Binder design against a putative kinase from Microbacteriaceae

The target is a putative kinase from Microbacteriaceae, with this sequence: MTTVVLLCGVAGAGKTTYARALEADGYVRVSYDEEMWMLGYDSIHVTPEALGEADRRVRNRLRAAIASGTPVVLDASLSTRAVRDELRAFVRDAGGEPVLVVVDAPLEALVDRVGRRRGSTGPNALHLDESALRRYHAAFEFPADDEPHTRVETG

The starting design is a 65-residue minibinder: NPGEKTFLIVRVDGYIVVVDLEEKRSFAVQDGELAPLFIDPQVFIENFEYEEATRLEVEEVLREN

Computed backbone of the complex, before any changes:
Amino acid sequence: MTTVVLLCGVAGAGKTTYARALEADGYVRVSYDEEMWMLGYDSIHVTPEALGEADRRVRNRLRAAIASGTPVVLDASLSTRAVRDELRAFVRDAGGEPVLVVVDAPLEALVDRVGRRRGSTGPNALHLDESALRRYHAAFEFPADDEPHTRVETG
Amino acid sequence: NPGEKTFLIVRVDGYIVVVDLEEKRSFAVQDGELAPLFIDPQVFIENFEYEEATRLEVEEVLREN
């Protein structure tokens, strides 16, 4: 059974750092931000079609890693229970074992970290202003006790 | 309530995404059907212009696409 770590958390929580640590330990790292970058998109020119294509590529990379028996970590946000439920079903249908890891930090730490990233370039350069970040956080459905998960605090 | 606007429709250059506000999921419209995305619905809400829609209006979009 191939392990599939699903990261869950708001921008700035530390998901990419967590994912890169697993990558250094032999996991395949799959990232929505990196797939967008590889397609030639950046946060200024993101379109709905680009997001759809990135989603297709993520699905394909998850399937390939599971089929090869290679542990994989998905660096995503996964803000709603419905999306997490669907993704767990997808992973199980492909023959993997999903493991949900919530990476979290206090809201004001997230605001500070995301603010420091503004104007940068590269795969992790999705730009959020503070008010958008606060709206993302307010809409975020963190896993409840009835949803199996491991929680990691980074601040 | 069939007249309640519980969906958002995002349209850019002929590509259509539907957000279901009650189920909190997002979908691409492909070949007259809703194809689920793992992309957070909030991404579409925050980054694109959209129309609020009823379920019947979404069904019409599917018939036309």

All structures and effects on binding described here are predicted by computation, and none has been measured at the bench.

The first mutant carries F38E and N47L, and its predicted binding is much weaker than that of the starting design. In that design, binder loop residue Phe38 lies against target Arg59, Glu86, Leu87 and Phe90, with a backbone hydrogen bond to target Asp55, while binder Asn47 only grazes target Tyr136. The mutant cannot be placed reliably on the target. A carboxylate probably suits this partly hydrophobic site poorly, though N47L may contribute. The starting design remains the incumbent, the best so far.

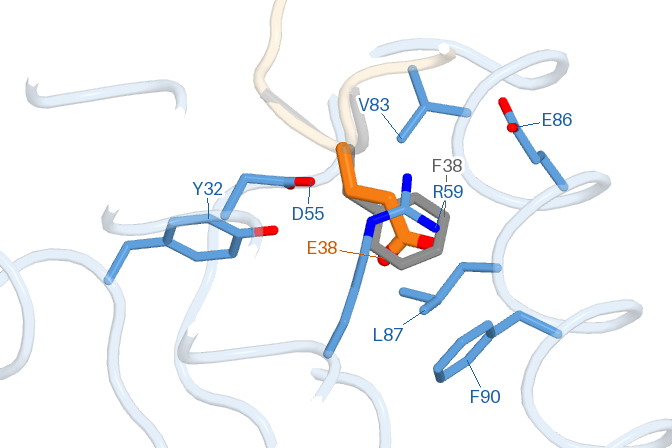
F38E laid onto the earlier design's pose near target Asp55, Arg59, Glu86, Leu87 and Phe90, with the old side chain gray, the new one orange and target residues blue. Dashes in these pictures mark polar contacts in a single prediction; some don't hold up in repeat predictions, and the text doesn't count them.

With V12A and E57D, predicted binding is stronger. Binder position 12, on the first strand, touches target Pro48 as either valine or alanine, and position 57, on the second helix, has no lasting target contact in either form. Elsewhere, binder Gln42 gains contact with target Ala139 and binder Pro41 loses target Thr80. The binder may settle a little differently, but the contacts do not clearly explain the gain. This mutant becomes the incumbent.

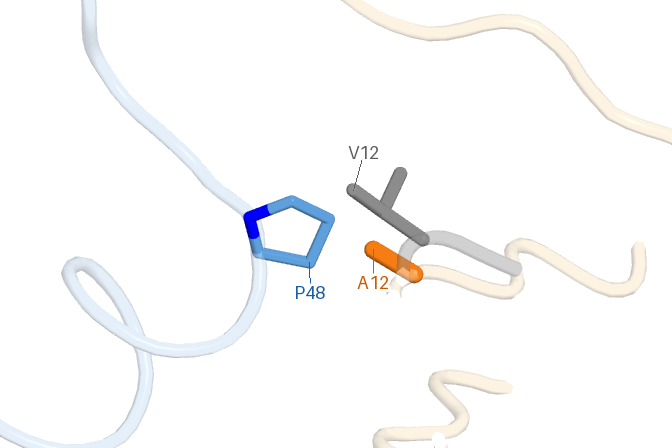
V12A beside target Pro48.

Adding A12K, F44Y and L56A makes predicted binding stronger. Binder Lys12 still meets target Pro48, and Tyr44, on the binder's first helix, rests on target Pro48 and Leu51 as the phenylalanine did. Binder position 56 stays out of the interface, and binder Val10 loses its contact with target Pro48. The replacements may preserve packing while making the binder's surface less greasy, but no new contact accounts for the result. All three pass into the new incumbent, along with Asp57.

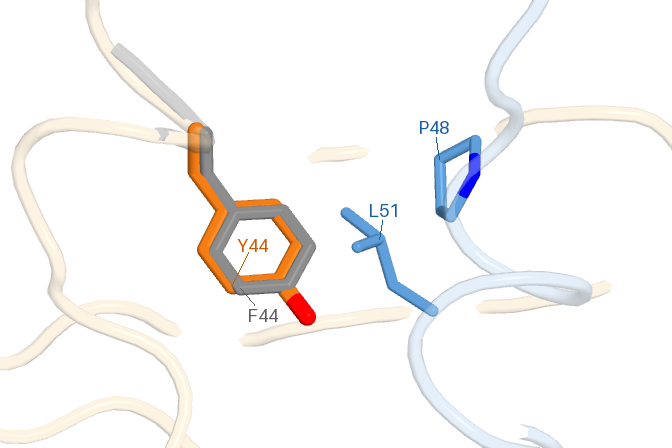
F44Y with target Pro48 and Leu51.

The pair F38Y and D40Q gives much weaker predicted binding. In the incumbent, binder loop residue Asp40 hydrogen-bonds to target Ser77 and Ser79 and to the backbone of target Leu78 and Ser79. A short carboxylate suits such a cluster of hydrogen-bond donors, whereas glutamine is longer and neutral. Binder Tyr38 also brings a hydroxyl to the site by target Leu87 and Phe90. No dependable complex emerges, and either replacement could be responsible.

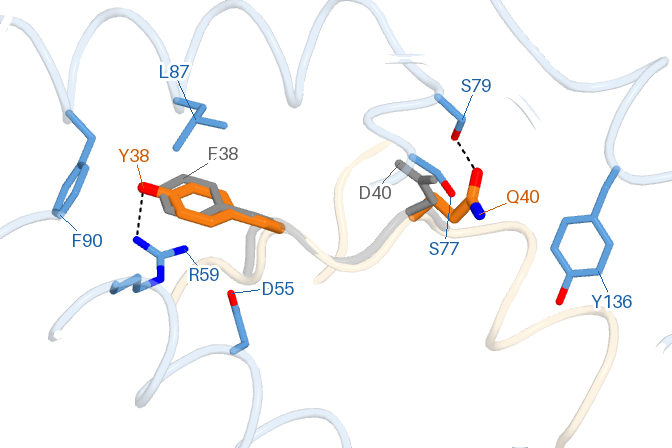
F38Y and D40Q among target Asp55, Arg59, Ser77, Ser79, Leu87 and Phe90.

For E46S with N47M, predicted binding is far weaker than the incumbent's. Glu46, on the binder's first helix, lies against target Arg135 and Tyr136 and forms a salt bridge with the arginine, while serine merely brushes target Leu128. Binder Asn47, which hydrogen-bonds to target Tyr136 in the incumbent, becomes a methionine that contacts target Val46. Losing this hold on the target helix probably outweighs the gains elsewhere, which include a hydrogen bond from binder Asp40 to target Tyr136.

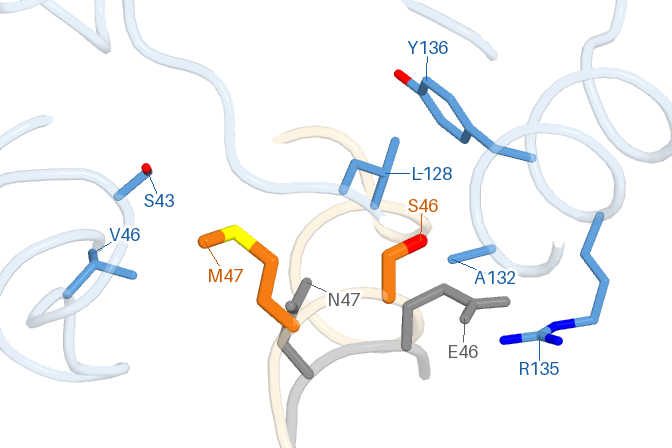
E46S and N47M with target Val46, Leu128, Arg135 and Tyr136.

Combining D40Q, Q42D and F48H leaves predicted binding much weaker. Besides altering binder Asp40, this mutant changes binder Gln42, which touches target Tyr136 and Ala139, and binder loop residue Phe48, which covers target Val46, Thr47, Pro48 and Leu51. Histidine is smaller and more polar, so it plausibly fits that largely nonpolar patch less well. The mutant's position on the target is uncertain, and the three effects cannot be separated.

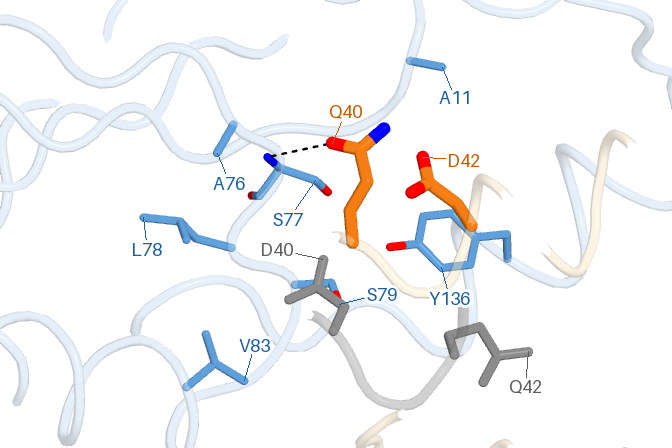
D40Q and Q42D near target Ser77, Leu78, Ser79 and Tyr136.

The mutant with K12R, R25E and F38Y shows far weaker predicted binding. In the incumbent, Arg25 on the binder's third strand touches target Ala82 and forms a salt bridge with target Glu86, so a glutamate there would be expected to turn attraction into repulsion. K12R keeps the charge beside target Pro48, while F38Y makes a well-packed ring more polar. Without a reliable model of the complex, the charge reversal and the added hydroxyl both remain suspects.

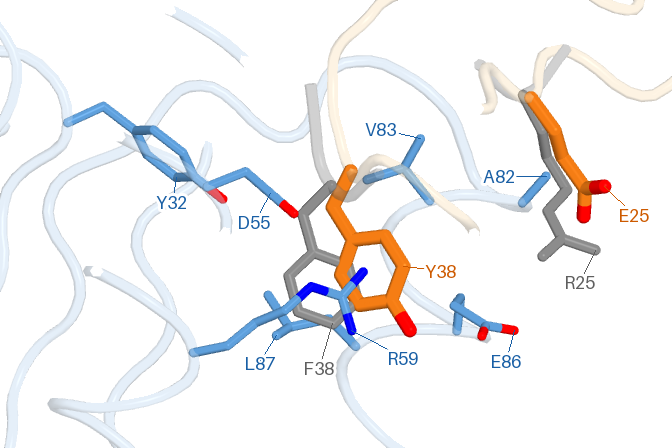
F38Y and R25E laid onto the earlier design's pose, with target Arg59, Ala82, Glu86 and Leu87.

When R25W is paired with F38K, predicted binding is much weaker. Tryptophan cannot reproduce the salt bridge from binder Arg25 to target Glu86. Lysine at binder position 38 removes the ring that meets target Leu87 and Phe90, and would put a positive charge near target Arg59. These are inferences from the incumbent's contacts, since the mutant finds no well-defined placement.

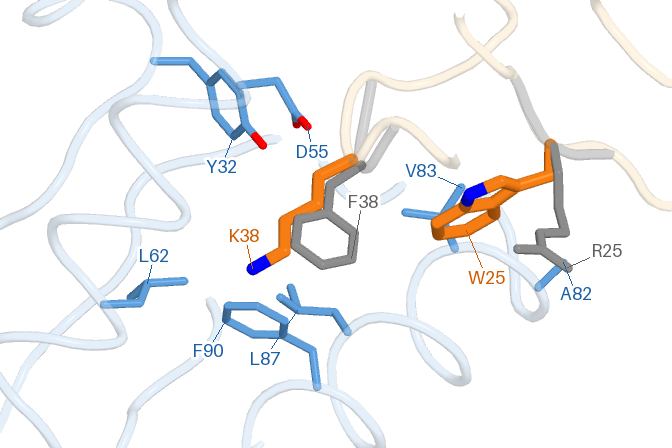
F38K and R25W overlaid on the earlier design's pose, near target Ala82, Val83, Leu87 and Phe90.

Y15H, L37N and F38Y together make predicted binding far weaker. Tyr15, on the binder's second strand, normally leans on target Pro48 and Glu49, and binder loop residue Leu37 lies against target Asp55. A smaller ring at the first position and a polar amide at the second could loosen that packing, but the modelled complex is too uncertain to show it. Tyrosine at binder position 38 has now accompanied a large loss with different partners, which suggests that it is itself poorly tolerated.

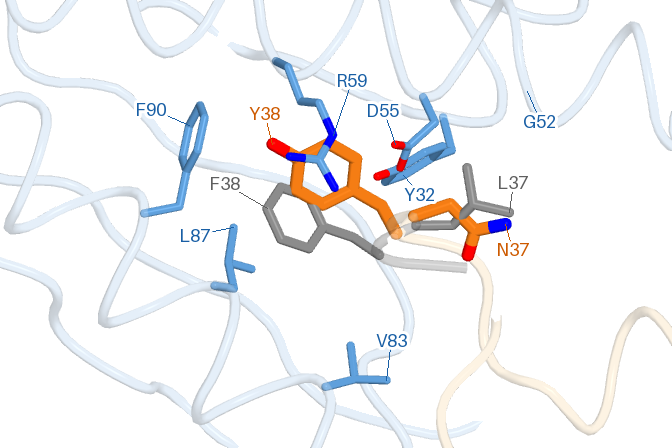
F38Y and L37N set on the earlier design's pose, with target Gly52, Asp55, Arg59, Leu87 and Phe90.

With I39R and F48L, predicted binding is much weaker. Binder loop residue Ile39 fits against target Tyr32 and Asp55. Arginine might seem a natural partner for that aspartate, but it exchanges a compact hydrophobic group for a long, charged one. Leucine at binder position 48 stays nonpolar yet lacks the flat face that covers target Pro48 and its neighbours. Either change could explain why no convincing bound arrangement appears.

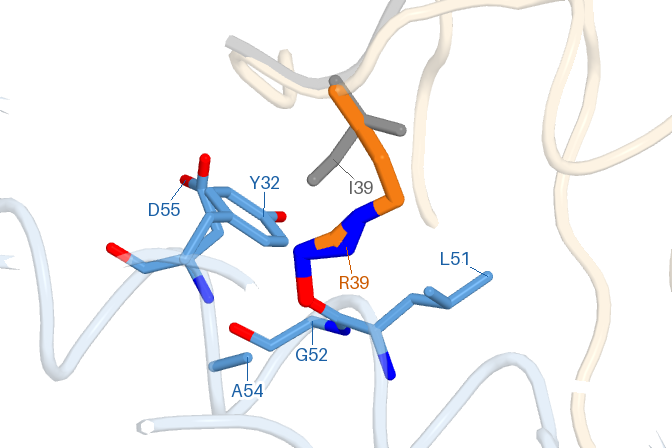
I39R with target Tyr32, Leu51 and Asp55.

A mutant bearing Q42E and E46M has weaker predicted binding. Binder Met46 touches target Ala132 and Tyr136 but gives up the salt bridge to target Arg135, which binder Glu42 takes over while losing contact with target Ala139. Binder Asp40 trades its hydrogen bond to target Ser77 for one to target Tyr136, and binder Asn47 loses its bond to that tyrosine. Moving the acid one turn along the binder helix seems to preserve the charge pairing at some cost to the surrounding network.

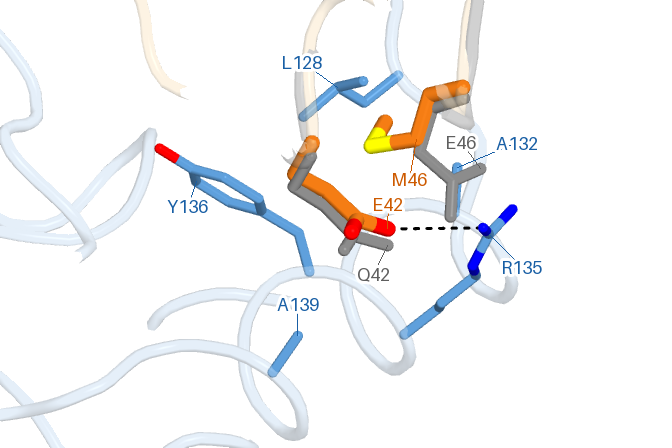
E46M and Q42E beside target Ala132, Arg135, Tyr136 and Ala139.

After the replacements K12E, D40R and F48I, predicted binding is far weaker. Arginine at binder position 40 is a bulky hydrogen-bond donor where the target loop from Ser77 to Ser79 had a small acceptor. Binder Ile48 also removes an aromatic ring from the patch around target Pro48, and binder Glu12 reverses a charge beside it. D40R looks the harshest change chemically, but there is no trustworthy structure to confirm that.

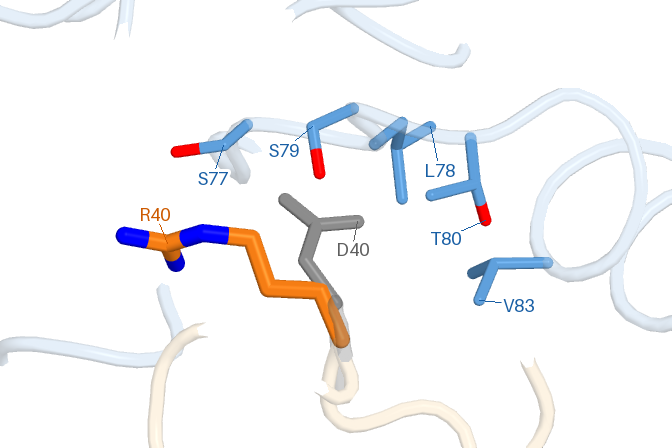
D40R with target Ser77, Leu78, Ser79 and Thr80.

Y15L with I39F yields much weaker predicted binding. Binder position 15 loses the ring that rests on target Pro48 and Glu49, while position 39 gains one where isoleucine meets target Tyr32 and Asp55. Phenylalanine may be too bulky there, in which case hydrophobic character alone is not enough. How the mutant would sit is unresolved, and the loss of binder Tyr15 may matter as much.

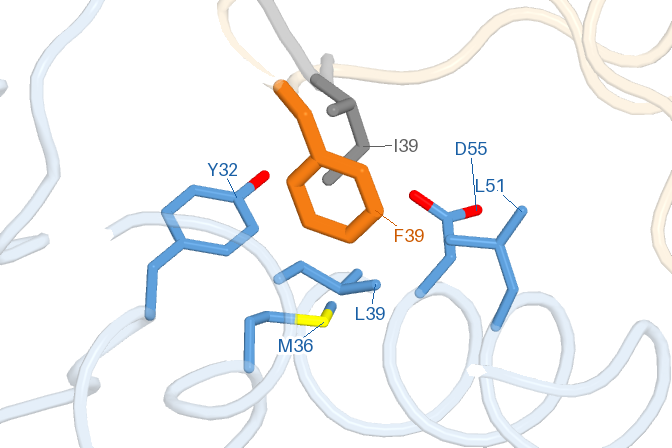
I39F among target Tyr32, Met36, Leu39, Leu51 and Asp55.

For L37Y and F38K, predicted binding comes out far weaker. These adjacent replacements fall in the binder loop that runs past target Asp55, and the mutant has no settled position on the target. The likeliest reading is that lysine cannot fill the site by target Leu87 and Phe90 as phenylalanine does, and that an aromatic ring one residue earlier is no substitute.

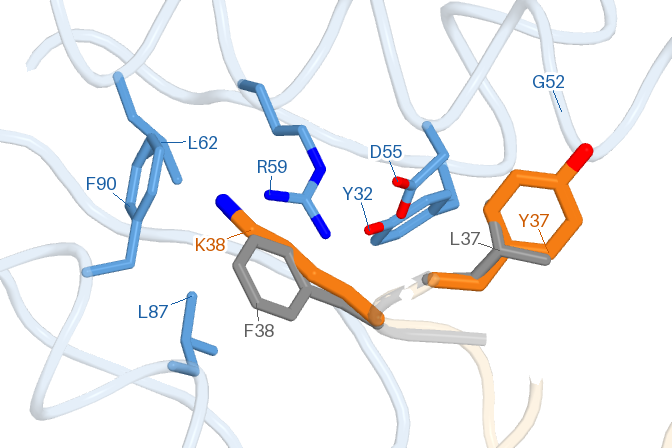
F38K and L37Y laid onto the earlier design's pose, near target Asp55, Arg59, Leu87 and Phe90.

Introducing K24N, E46Y and N47R makes predicted binding weaker. Lys24, on the binder's third strand, has a backbone hydrogen bond to target Thr80 and a salt bridge to target Glu141. Asparagine loses both, though it still touches the threonine and hydrogen-bonds to the glutamate. Binder Tyr46 stays against target Arg135 and Tyr136 without a salt bridge, and binder Arg47 bonds to the backbone of target Ser43 in place of Tyr136. Binder Asp40 lets go of target Ser77 and bonds to target Thr80. The neutral contacts appear to compensate only partly for the lost charge pairs.

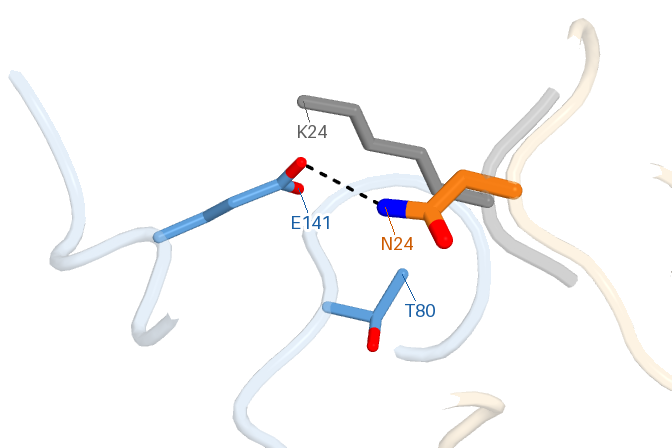
K24N with target Thr80 and Glu141.

With R25W and F48G, predicted binding is much weaker than the incumbent's. Glycine at binder position 48 leaves no side chain to cover target Val46, Thr47, Pro48 and Leu51, and it may also make the binder loop more flexible. Binder Trp25 forfeits the charge pairing with target Glu86. Disturbing these separate parts of the interface together may be why the mutant cannot be positioned with any certainty.

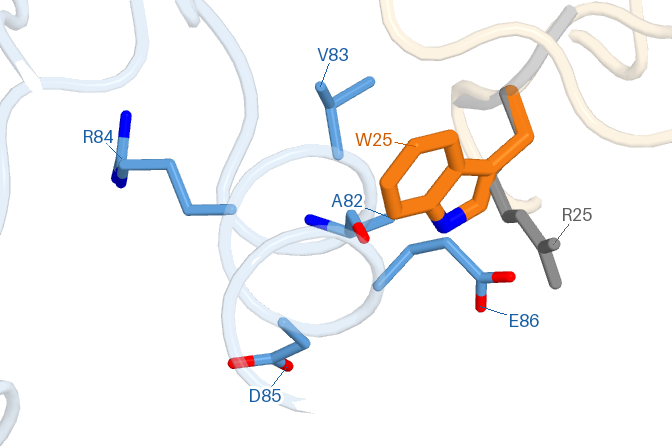
R25W overlaid on the earlier design's pose, beside target Ala82, Asp85 and Glu86.

The combination of Y15W, F38W and I39V gives far weaker predicted binding. Binder Trp38 keeps the backbone hydrogen bond to target Asp55 and the contacts with target Arg59, Leu87 and Phe90, and it reaches target Val58, Leu62 and Val83 while leaving Glu86. Binder Val39 touches target Leu51 instead of Tyr32 and Asp55, binder Trp15 hydrogen-bonds to target Glu49 but leaves Pro48, and binder Asp40 no longer nestles against target Leu78. The site can evidently admit a larger ring in the model, but perhaps only by unsettling the rest of the binder loop. The other replacements may share the blame.

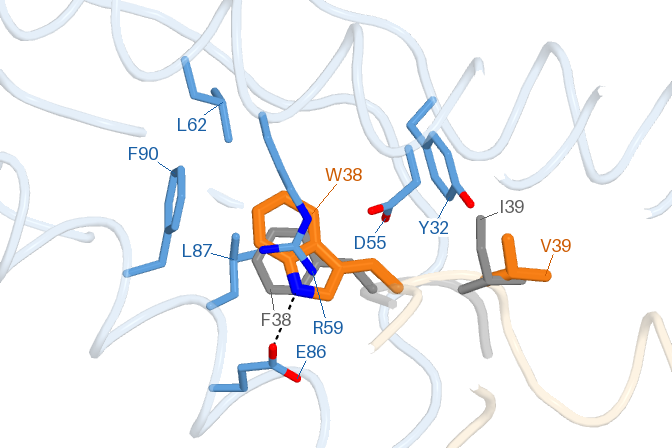
F38W and I39V among target Tyr32, Asp55, Arg59, Leu62, Leu87 and Phe90.

Pairing E23D with E46M leaves predicted binding much weaker. Binder loop position 23 only skims target Ala82 with either acid. Binder Met46 again touches target Ala132 and Tyr136, and both the salt bridge to target Arg135 and the hydrogen bond from binder Asn47 to target Tyr136 disappear. New contacts from binder Asp40, Pro41 and Val43 do not make up for them. The loss is larger than when E46M came with Q42E, which suggests that Glu42 offered a partial rescue, although an effect of E23D cannot be excluded.

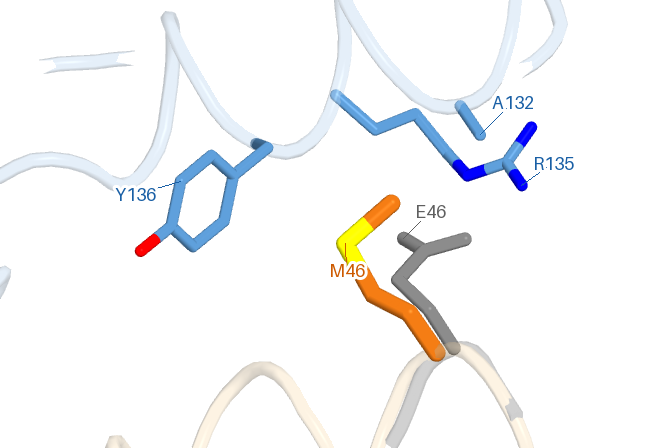
E46M with target Ala132, Arg135 and Tyr136.

The best design overall is the incumbent established by the third mutant, which differs from the start by V12K, F44Y, L56A and E57D. Its predicted binding is much stronger than the starting design's, and its interface is modelled with confidence. Its sequence is: NPGEKTFLIVRKDGYIVVVDLEEKRSFAVQDGELAPLFIDPQVYIENFEYEEATRADVEEVLREN

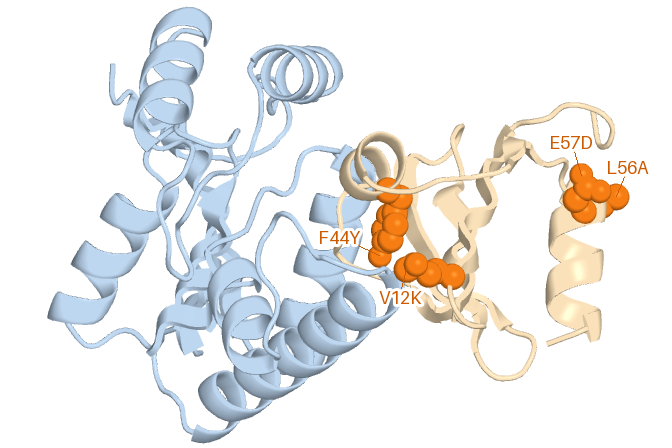
The whole final complex, with the target pale blue, the binder pale orange and the side chains that differ from the start shown as orange spheres.

The predictions favor a binder that keeps its Phe38, Ile39 and Asp40 loop. This supplies a plain aromatic ring for target Arg59, Leu87 and Phe90, a branched hydrophobic side chain for target Tyr32 and Asp55, and a short acid for the target loop from Ser77 to Ser79. They also favor aromatic cover around target Pro48, from binder Tyr15, Tyr44 and Phe48. Around these sites they prefer complementary charges, with binder Lys24 facing target Glu141, binder Arg25 facing target Glu86 and binder Glu46 facing target Arg135, supported by binder Asn47 on target Tyr136.

Every mutant carries more than one replacement, so these preferences are inferred from recurring patterns. The room for change appears to lie at binder positions 12 and 44, where the retained replacements keep contact with target Pro48, and at positions 56 and 57, away from the interface. The predictions argue against a charged, hydroxylated or larger side chain at binder position 38, a different size at 39, a longer neutral or basic residue at 40, a smaller or more polar one at 48, and leaving target Arg135 without an acidic partner.